Substitutions in a nanobody directed at a Mycoplasmatota Smr domain

The target is an Smr domain-containing protein from Mycoplasmatota, possibly just one domain of the full protein. The site is a mostly helical surface where exposed hydrophobic side chains lie beside charged loops.

Target sequence: MNFDYSFSIDLHGQDTTEATASVLNALFSFEQNRNYEFFDIITGNGSGALKFVVLDLLEKERYNYRFLNQSQSAIRVFKRFKRHFD

Starting nanobody (VHH): QLQLQESGPGLVKPSETLSLTCTVSGGSISGSISLWGWIRQPPGKGLEWIGHIIVGYSANYNPSLENRVTISVDTSKNQFSLKLSSVTAADTAVYYCARRIVGLQSRELFDYRGQGTLVTVSS

In silico complex, binder last:
């Protein structure tokens, strides 16, 4: 049985506006499917502009994240904080 | 303040295309980045997400409907629309257009929606 607990999006080759739309759509899909525990964002190698845009958006949307590699080109996003007394 | 209003026929024959328009007032659909979406509620059931669009980008659809659904935008009229093809009685529902902003703190899918319009699929 193959059940996915995660997915990934690759922003390589996108400009910062395209990347913003891609991340917003991914966050919506992430919240729609309760089976996903995390998803990964691949920013690729570059000037860091995509990374900065992604981190700004994740912090604005209040998502927890961690870097998956030392170059910080892969970011793992976790569900928002959810207290049991929400 | 922002307001969303659905319009379109309330009765659609089986196998035909359901077509609805959402007119946005009190704000621009091409202003800040937002998700503009359609949801529906069949009789006696919960809300179902149909799809959404970010202006200038491809629409995103519920996989169960994606073969039959198209969402489009007309920025000159400040409107976005839904087409759902090949309808059956199962598509009878109250249809809502809706918006979600960046930074929404609630667990709701959308922060604004219209009053809804009943579309009945019947011979």
């Amino acid at each position: 049985m193959n059940f996915d607990y995660s997915f990934s999006i690759d922003l390589h080759g996108q400009d910062t506006t395209e990347a913003t739309a891609s991340v917003l759509n991914a966050l919506f899909s992430f919240e729609q499917n309760r089976n996903y525990e995390f998803f990964d964002i691949i920013t690729g190698n570059g000037s860091g502009a995509l990374k900065f845009v992604v981190l700004d958006l994740l912090e604005k949307e209040r998502y927890n994240y961690r870097f998956l590699n030392q170059s910080q080109s892969a970011i793992r996003v976790f569900k928002r904080f959810k207290r049991h007394f929400d | 303040q922002l307001q969303l209003q659905e319009s379109g026929p309330g009765l659609v024959k089986p196998s035909e295309t359901l077509s609805l328009t959402c007119t946005v007032s009190g704000g621009s659909i091409s202003g800040s980045i937002s998700l503009w979406g359609w949801i529906r509620q069949p009789p006696g059931k919960g809300l179902e997400w149909i799809g959404h669009i970010i202006v200038g980008y491809s629409a995103n659809y519920n996989p169960s409907l994606e073969n039959r659904v198209t969402i489009s935008v007309d920025t000159s009229k400040n409107q976005f629309s839904l087409k759902l093809s090949s309808v059956t009685a199962a598509d009878t529902a109250v249809y809502y257009c809706a918006r979600r902003i960046v930074g929404l703190q609630s667990r709701e899918l959308f922060d604004y929606r219209g009053q809804g319009t009943l579309v009945t699929v019947s011979s």

Numbering runs sequentially along each chain and follows no antibody scheme. All structures and effects on binding come from computational prediction, with nothing measured.

Initially, the binder's three CDR loops and framework Trp49 gather around the target helix bearing Ala21, Leu24, Asn25 and Phe28, while CDR3 also reaches target Glu61 and Arg62. Each trial modifies the template, meaning the best design so far, and is compared with it. Substitutions are always in the binder and carry forward only where stated.

Trial 1 is Arg100Tyr + Leu104Glu, both in CDR3. Arg100 rests on target Phe28 near the like-charged Arg80, and Leu104 grazes target Glu61 and Arg80. The pair is predicted to be deleterious. No reliable pose emerges, so there are no new contacts to explain why.

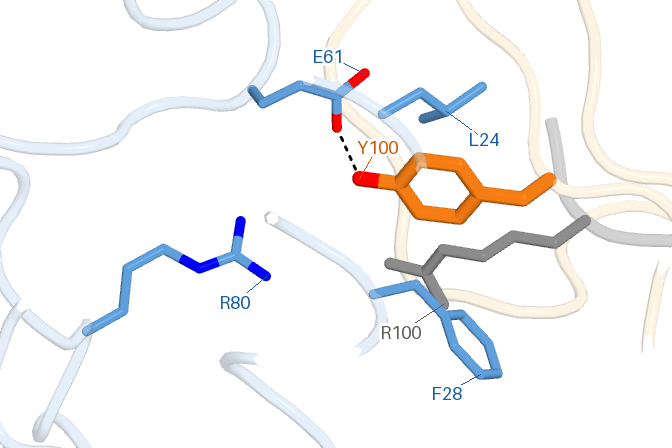
Arg100Tyr, with the old side chain in gray, the new one in orange, and target Leu24, Phe28, Glu61 and Arg80 in blue. The close-ups each come from a single predicted structure, whose polar contacts are dashed; a bond that most other predictions lack is treated as absent in the text.

Trial 2 combines His52Tyr + Gln105Glu. His52 in CDR2 hydrogen-bonds to target Asn25 and touches Phe28, while Gln105 in CDR3 hydrogen-bonds to target Arg62. The predicted effect is deleterious, and the binder's placement becomes uncertain. Tyrosine may be too long for the histidine's niche, though either substitution could be responsible.

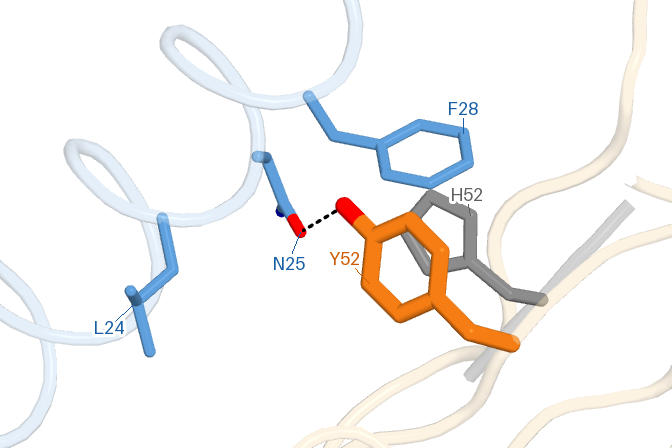
His52Tyr beside target Leu24, Asn25 and Phe28.

In trial 3, Gln105Arg + Arg107Gly replaces the same glutamine and a CDR3 arginine lying against target Lys82. This is predicted to be neutral, and the template stays. Arg105 trades the hydrogen bond for a like charge near target Arg62, and Gly107 has no steady partner. Binder Ile33 gains target Thr17 as Arg100 leaves target Phe28. Neither original side chain appears essential.

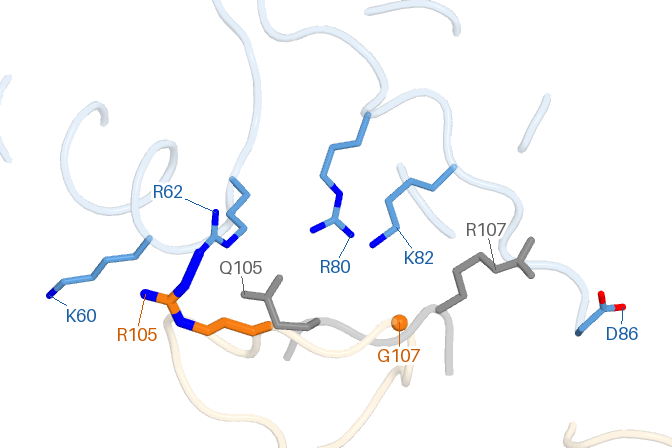
Gln105Arg + Arg107Gly with target Arg62, Arg80 and Lys82.

Trial 4, Gln105Leu + Ser106Lys, changes the partner of target Arg62 and a neighboring serine that skims target Arg80. It is predicted to be deleterious, with no dependable pose. Since trial 3 tolerates losing the hydrogen bond, an exposed leucine or a lysine near target arginines may be the difficulty.

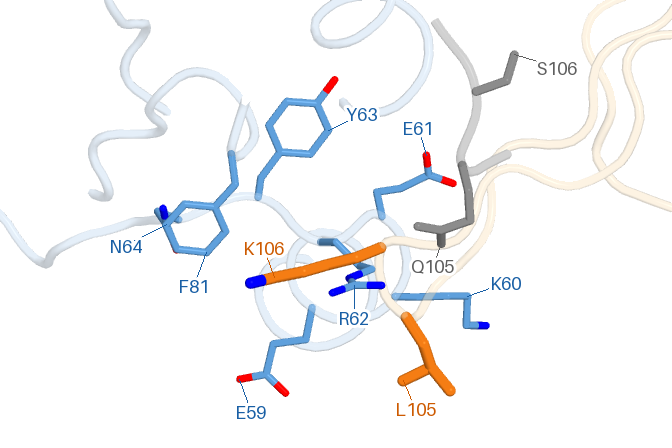
Gln105Leu + Ser106Lys laid onto the template's pose, near target Lys60, Glu61 and Arg62.

Trial 5 makes Tyr57Asp + Leu109Ser. Tyr57 in CDR2 covers target Thr17, Glu18 and Ala21, and Leu109 in CDR3 meets target Phe28 and Gln32. The combination is predicted to be strongly deleterious. The complex is unresolved, but plausibly the small polar residues bury less surface and aspartate repels target Glu18.

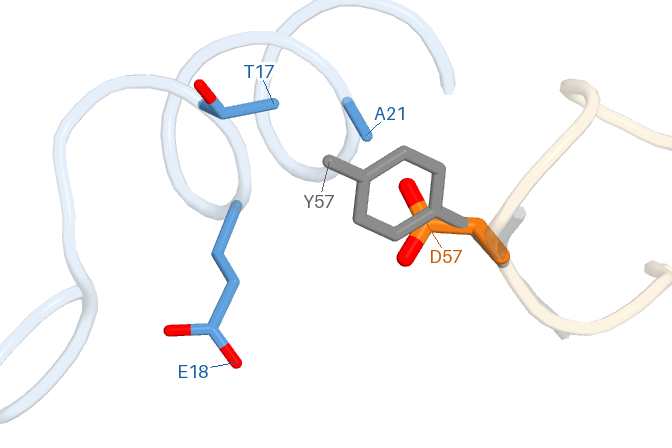
Tyr57Asp laid onto the template's pose, with target Thr17, Glu18 and Ala21.

Asn60Asp + Phe110Trp is trial 6. Asn60 in CDR2 lightly touches target Asn25 and Ser29, while Phe110 in CDR3 sits against target Phe28. The prediction is deleterious and gives no trustworthy arrangement. The larger ring might crowd the interface, but its effect cannot be separated from the added charge.

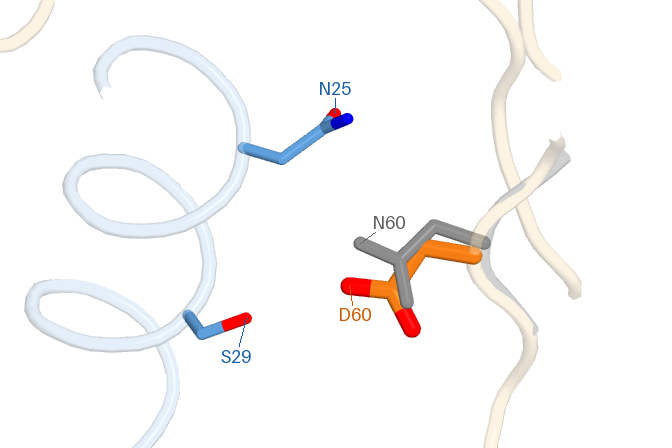
Asn60Asp laid onto the template's pose, with target Asn25 and Ser29.

Trial 7 introduces Leu104Ser + Leu109Gly. Leu104 has only glancing contact with target Glu61 and Arg80, whereas Leu109 lies on target Phe28 and Gln32. Together they are predicted to be beneficial, and both enter the template. Ser104 brushes target Glu61 and Gly109 brushes target Phe28. Binder Asn60 gains a hydrogen bond to target Asn25, and Arg100 comes off target Phe28. Removing a little-used hydrophobic group or loosening the backbone may let CDR3 settle differently.

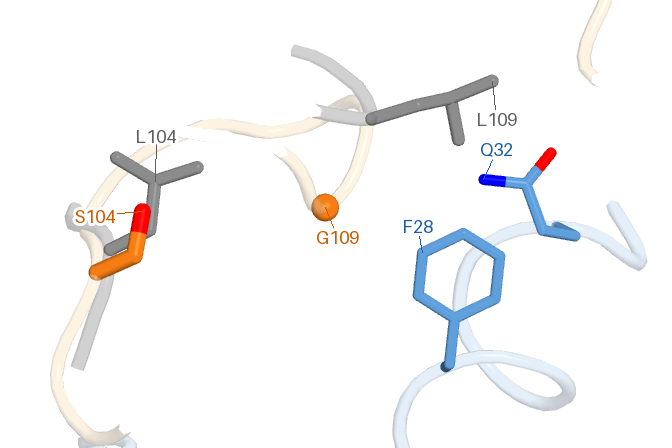
Leu104Ser + Leu109Gly with target Phe28 and Gln32.

Trial 8 is Tyr57Asn + Arg100Tyr. In this template, Tyr57 contacts target Glu18 and Ala21, and Arg100 forms a salt bridge with target Glu61. The change is predicted to be deleterious. In a shifted pose, Asn57 keeps only target Ala21, Tyr100 meets target Phe28, and the binder's Gly103 backbone switches from target Glu61 to Arg80. Losing the Glu61 links and some helix coverage probably outweighs the new contacts.

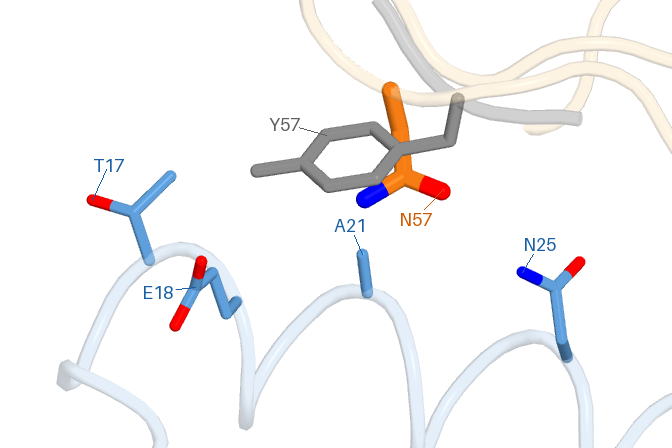
Tyr57Asn with target Thr17, Glu18, Ala21 and Asn25.

In trial 9, Tyr57Glu + Arg107Trp replaces that tyrosine again, along with an arginine now just reaching target Lys82 and Arg83. A strongly deleterious effect is predicted, and the binder finds no convincing position. As in trial 5, an acid near target Glu18 is suspect, although the bulky tryptophan may contribute.

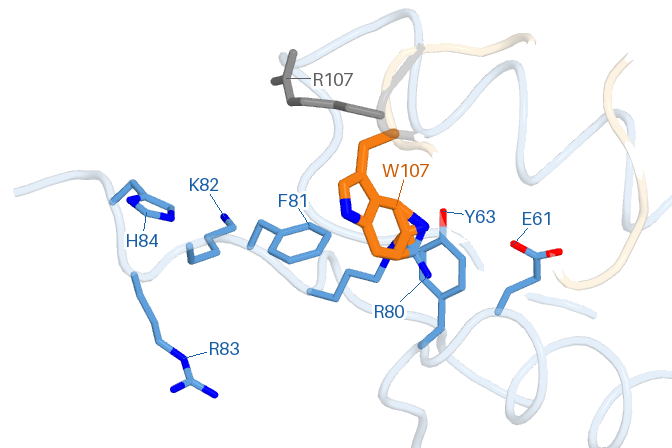
Arg107Trp with target Glu61, Tyr63 and Arg80 through His84.

Trial 10 pairs His52Tyr + Gln105Tyr. His52 still engages target Asn25 and Phe28, and Gln105 now has a backbone hydrogen bond with target Arg83. The variant is predicted to be deleterious. It docks differently, with Tyr52 bonding to target Asp15 and touching Thr17, and Tyr105 skimming target His12 through Gln14. Taken with trial 2, this suggests that the original pose prefers histidine at binder position 52.

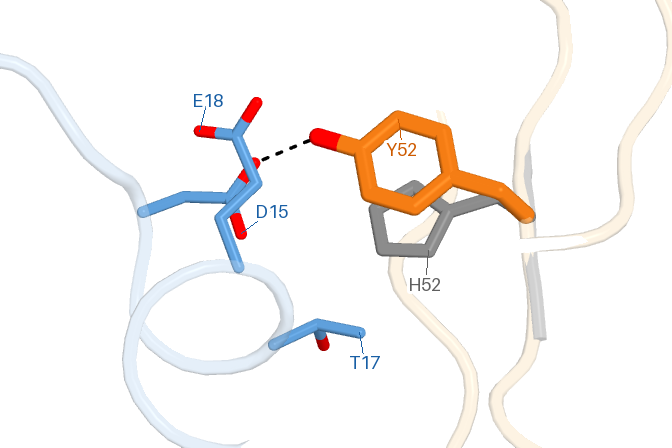
His52Tyr with the old binder laid onto the new pose, near target Asp15, Thr17 and Glu18.

Trial 11 makes Leu35Ile + Glu108Ser. Leu35 in CDR1 spans target Leu24 and Phe28, while Glu108 in CDR3 has no stable contact. This pair is predicted to be deleterious. Ile35 keeps both partners and Ser108 reaches target Phe85. Target Asn25 gains contact with binder Ile54 but loses its hydrogen bond to binder Asn60. That loss, or isoleucine's different branching, might account for the result.

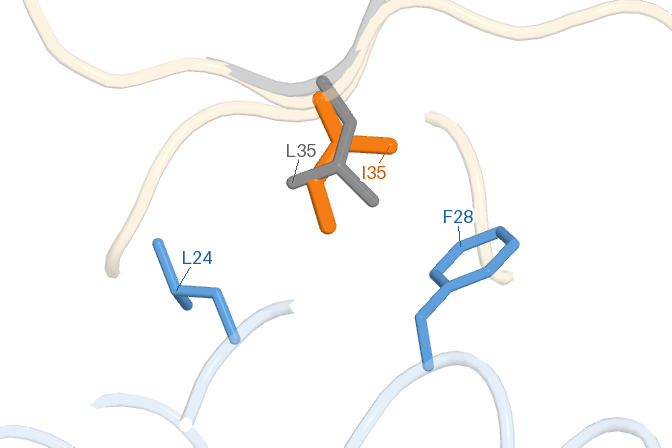
Leu35Ile against target Leu24 and Phe28.

Trial 12, Leu35Val + Val102Arg, alters the same leucine and a CDR3 valine nestled among target Leu24, Leu57 and Lys60. It is predicted to be strongly deleterious, leaving no credible pose. Valine may fall short of the helix, while arginine would bring a long, positive side chain into a hydrophobic patch beside a lysine.

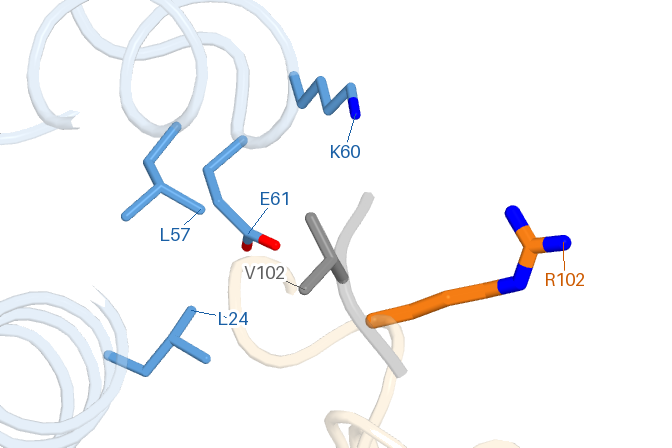
Val102Arg laid onto the template's pose, with target Leu24, Leu57, Lys60 and Glu61.

Ser104Arg + Gly109Ser is trial 13. The outgoing residues make only faint contact with target Glu61 and Phe28, respectively. The predicted effect is strongly deleterious, with no settled binding mode. Such light contacts do not explain so large an effect, although both variants with Ser109 fare badly.

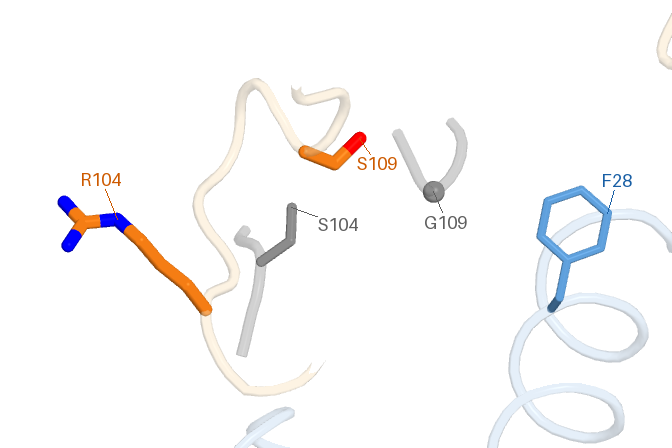
Ser104Arg + Gly109Ser with target Phe28.

Trial 14 combines Val102Tyr + Arg107Gly. Val102 contacts target Leu24, Leu57 and Lys60, and Arg107 grazes target Lys82 and Arg83. The substitutions are predicted to be deleterious together. Tyr102 keeps both leucines and exchanges target Lys60 for Thr20, while Gly107 hardly reaches target Arg80. Arg107Gly was part of a neutral pair on an earlier template, so the tyrosine's bulk is a tentative explanation.

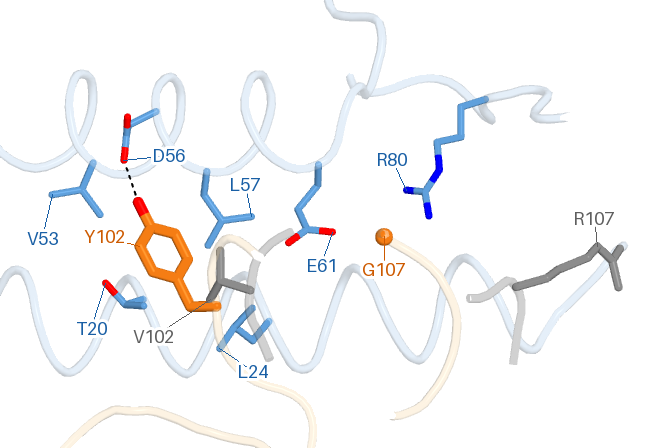
Val102Tyr + Arg107Gly with target Thr20, Leu24, Leu57 and Arg80.

Trial 15 is Ile101Gly + Glu108Arg, both in CDR3. Ile101 brushes target Glu61, and Glu108 lacks a consistent partner. The pair is predicted to be beneficial and joins the template. The new residues touch no more than the old ones, but Ile33 in CDR1 gains target Ala21 and Leu24. The benefit may therefore be indirect, through loop flexibility or altered charge.

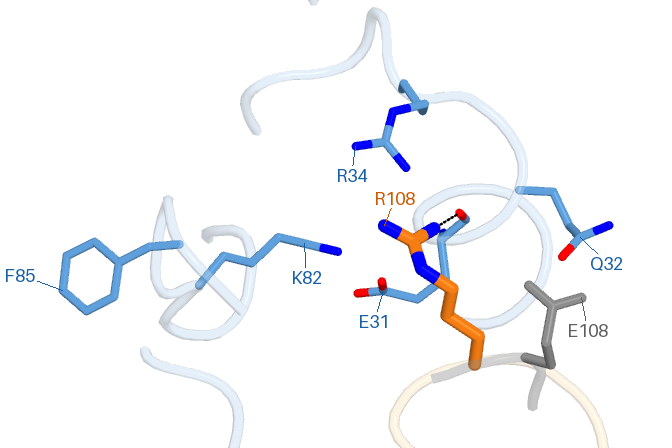
Glu108Arg with target Glu31, Gln32, Arg34, Lys82 and Phe85.

Trial 16 introduces Asn60Gln + Gly109Leu. Asn60 hydrogen-bonds to target Asn25, and Gly109 scarcely meets target Phe28. This is predicted to be strongly beneficial, and both carry forward. Gln60 rests against target Asn25 without the hydrogen bond. Leu109 contacts target Phe28, Glu31, Arg83 and Phe85 and forms a backbone-to-backbone hydrogen bond with target His84. Binder framework residues Ile39, Leu47 and Trp49 also close around target Phe85.

Burying this ring from the target's tail is a likely source of the gain. Leu109 lacked these tail contacts in the starting design, so its value seems to depend on the surrounding substitutions, which could reconcile this result with trial 7.

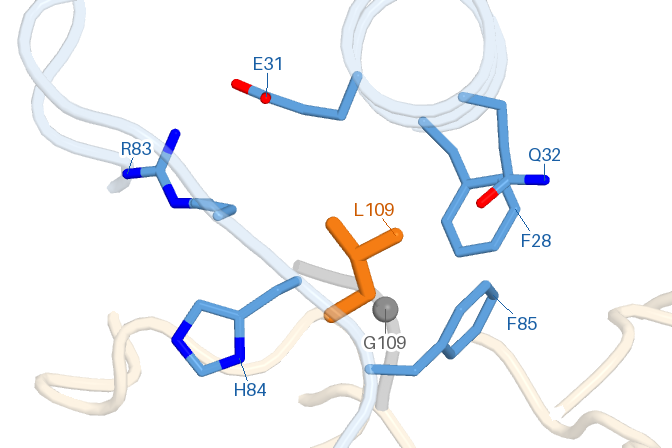
Gly109Leu among target Phe28, Glu31, Arg83, His84 and Phe85.

In trial 17, Gln60Thr + Leu109Tyr replaces the glutamine on target Asn25 and the leucine between the target's helix and tail. A deleterious effect is predicted. Thr60 only skims target Asn25. Tyr109 keeps most of the leucine's contacts but loses target Arg83, and the framework loses target Phe85. Threonine may be too short, or tyrosine too large to let the tail sit against the framework.

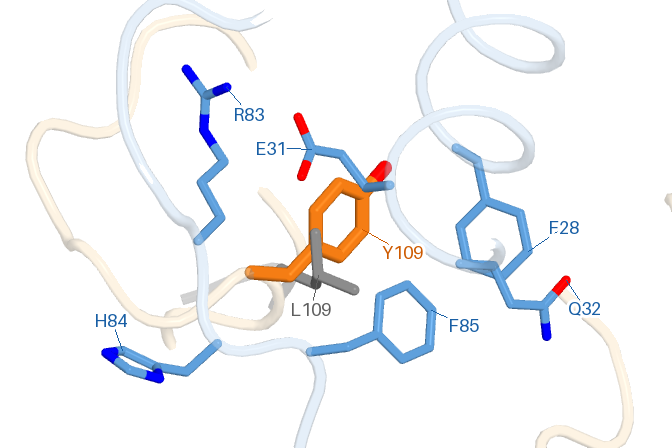
Leu109Tyr among target Phe28, Glu31, Arg83, His84 and Phe85.

Trial 18 makes Leu35Ile + Gly103Ser. Leu35 lies on target Leu24 and Phe28, and the backbone of Gly103 in CDR3 bonds to target Glu61. The pair is predicted to be strongly deleterious. Both new residues keep those contacts. Elsewhere, binder Tyr57 and Leu109 lose target Thr17 and Phe28, respectively, while binder Val102 and Ser106 gain target Leu57 and Arg83. These exchanges hardly explain the size of the effect, though altered branching or a stiffer backbone could strain the fit.

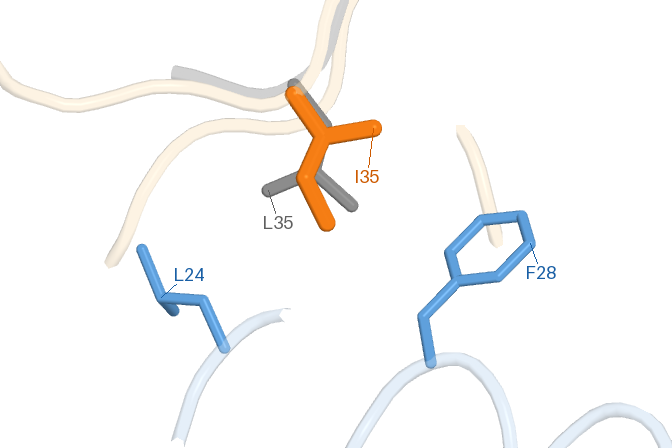
Leu35Ile beside target Leu24 and Phe28.

The best design overall is the template from trial 16, which is predicted to bind far better than the start. Its net substitutions are Asn60Gln + Ile101Gly + Leu104Ser + Glu108Arg, with position 109 back at leucine.

Final sequence: QLQLQESGPGLVKPSETLSLTCTVSGGSISGSISLWGWIRQPPGKGLEWIGHIIVGYSAQYNPSLENRVTISVDTSKNQFSLKLSSVTAADTAVYYCARRGVGSQSRRLFDYRGQGTLVTVSS

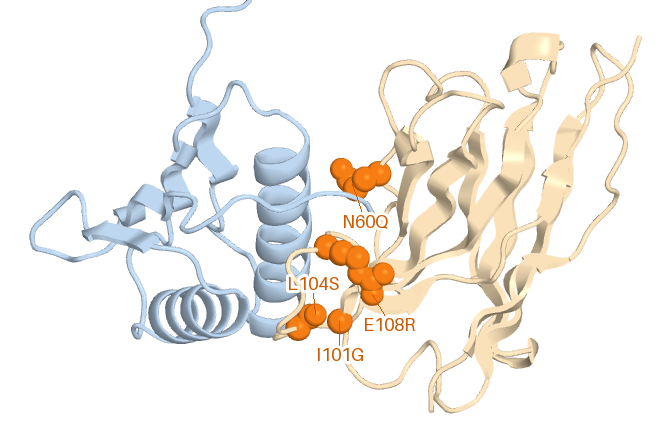
The whole final complex, with the target in pale blue, the binder in pale orange and side chains that differ from the start as orange spheres.

For this target, the predictions favor closely fitted hydrophobic coverage of its Leu24, Phe28 and Phe85. The binder supplies this through aliphatic Ile33, Leu35, Val102 and Leu109, aromatic Phe110, and framework Ile39, Leu47 and Trp49. Around that core, they favor binder Tyr57 over target Ala21, binder His52 and Gln60 at target Asn25, and binder Arg100 and Gly103 at target Glu61. CDR3 adds backbone hydrogen bonds to target Arg62 and His84, and does best with small residues at 101 and 104 and arginine at 108.

The predictions disfavor acids at binder position 57, tyrosine at 52 or 100, beta-branched residues at 35, large residues at 102, and serine at 103 or 109, as well as tyrosine at 109. Every substitution was tried as part of a pair, so each of these preferences remains an inference that may depend on the rest of the binder.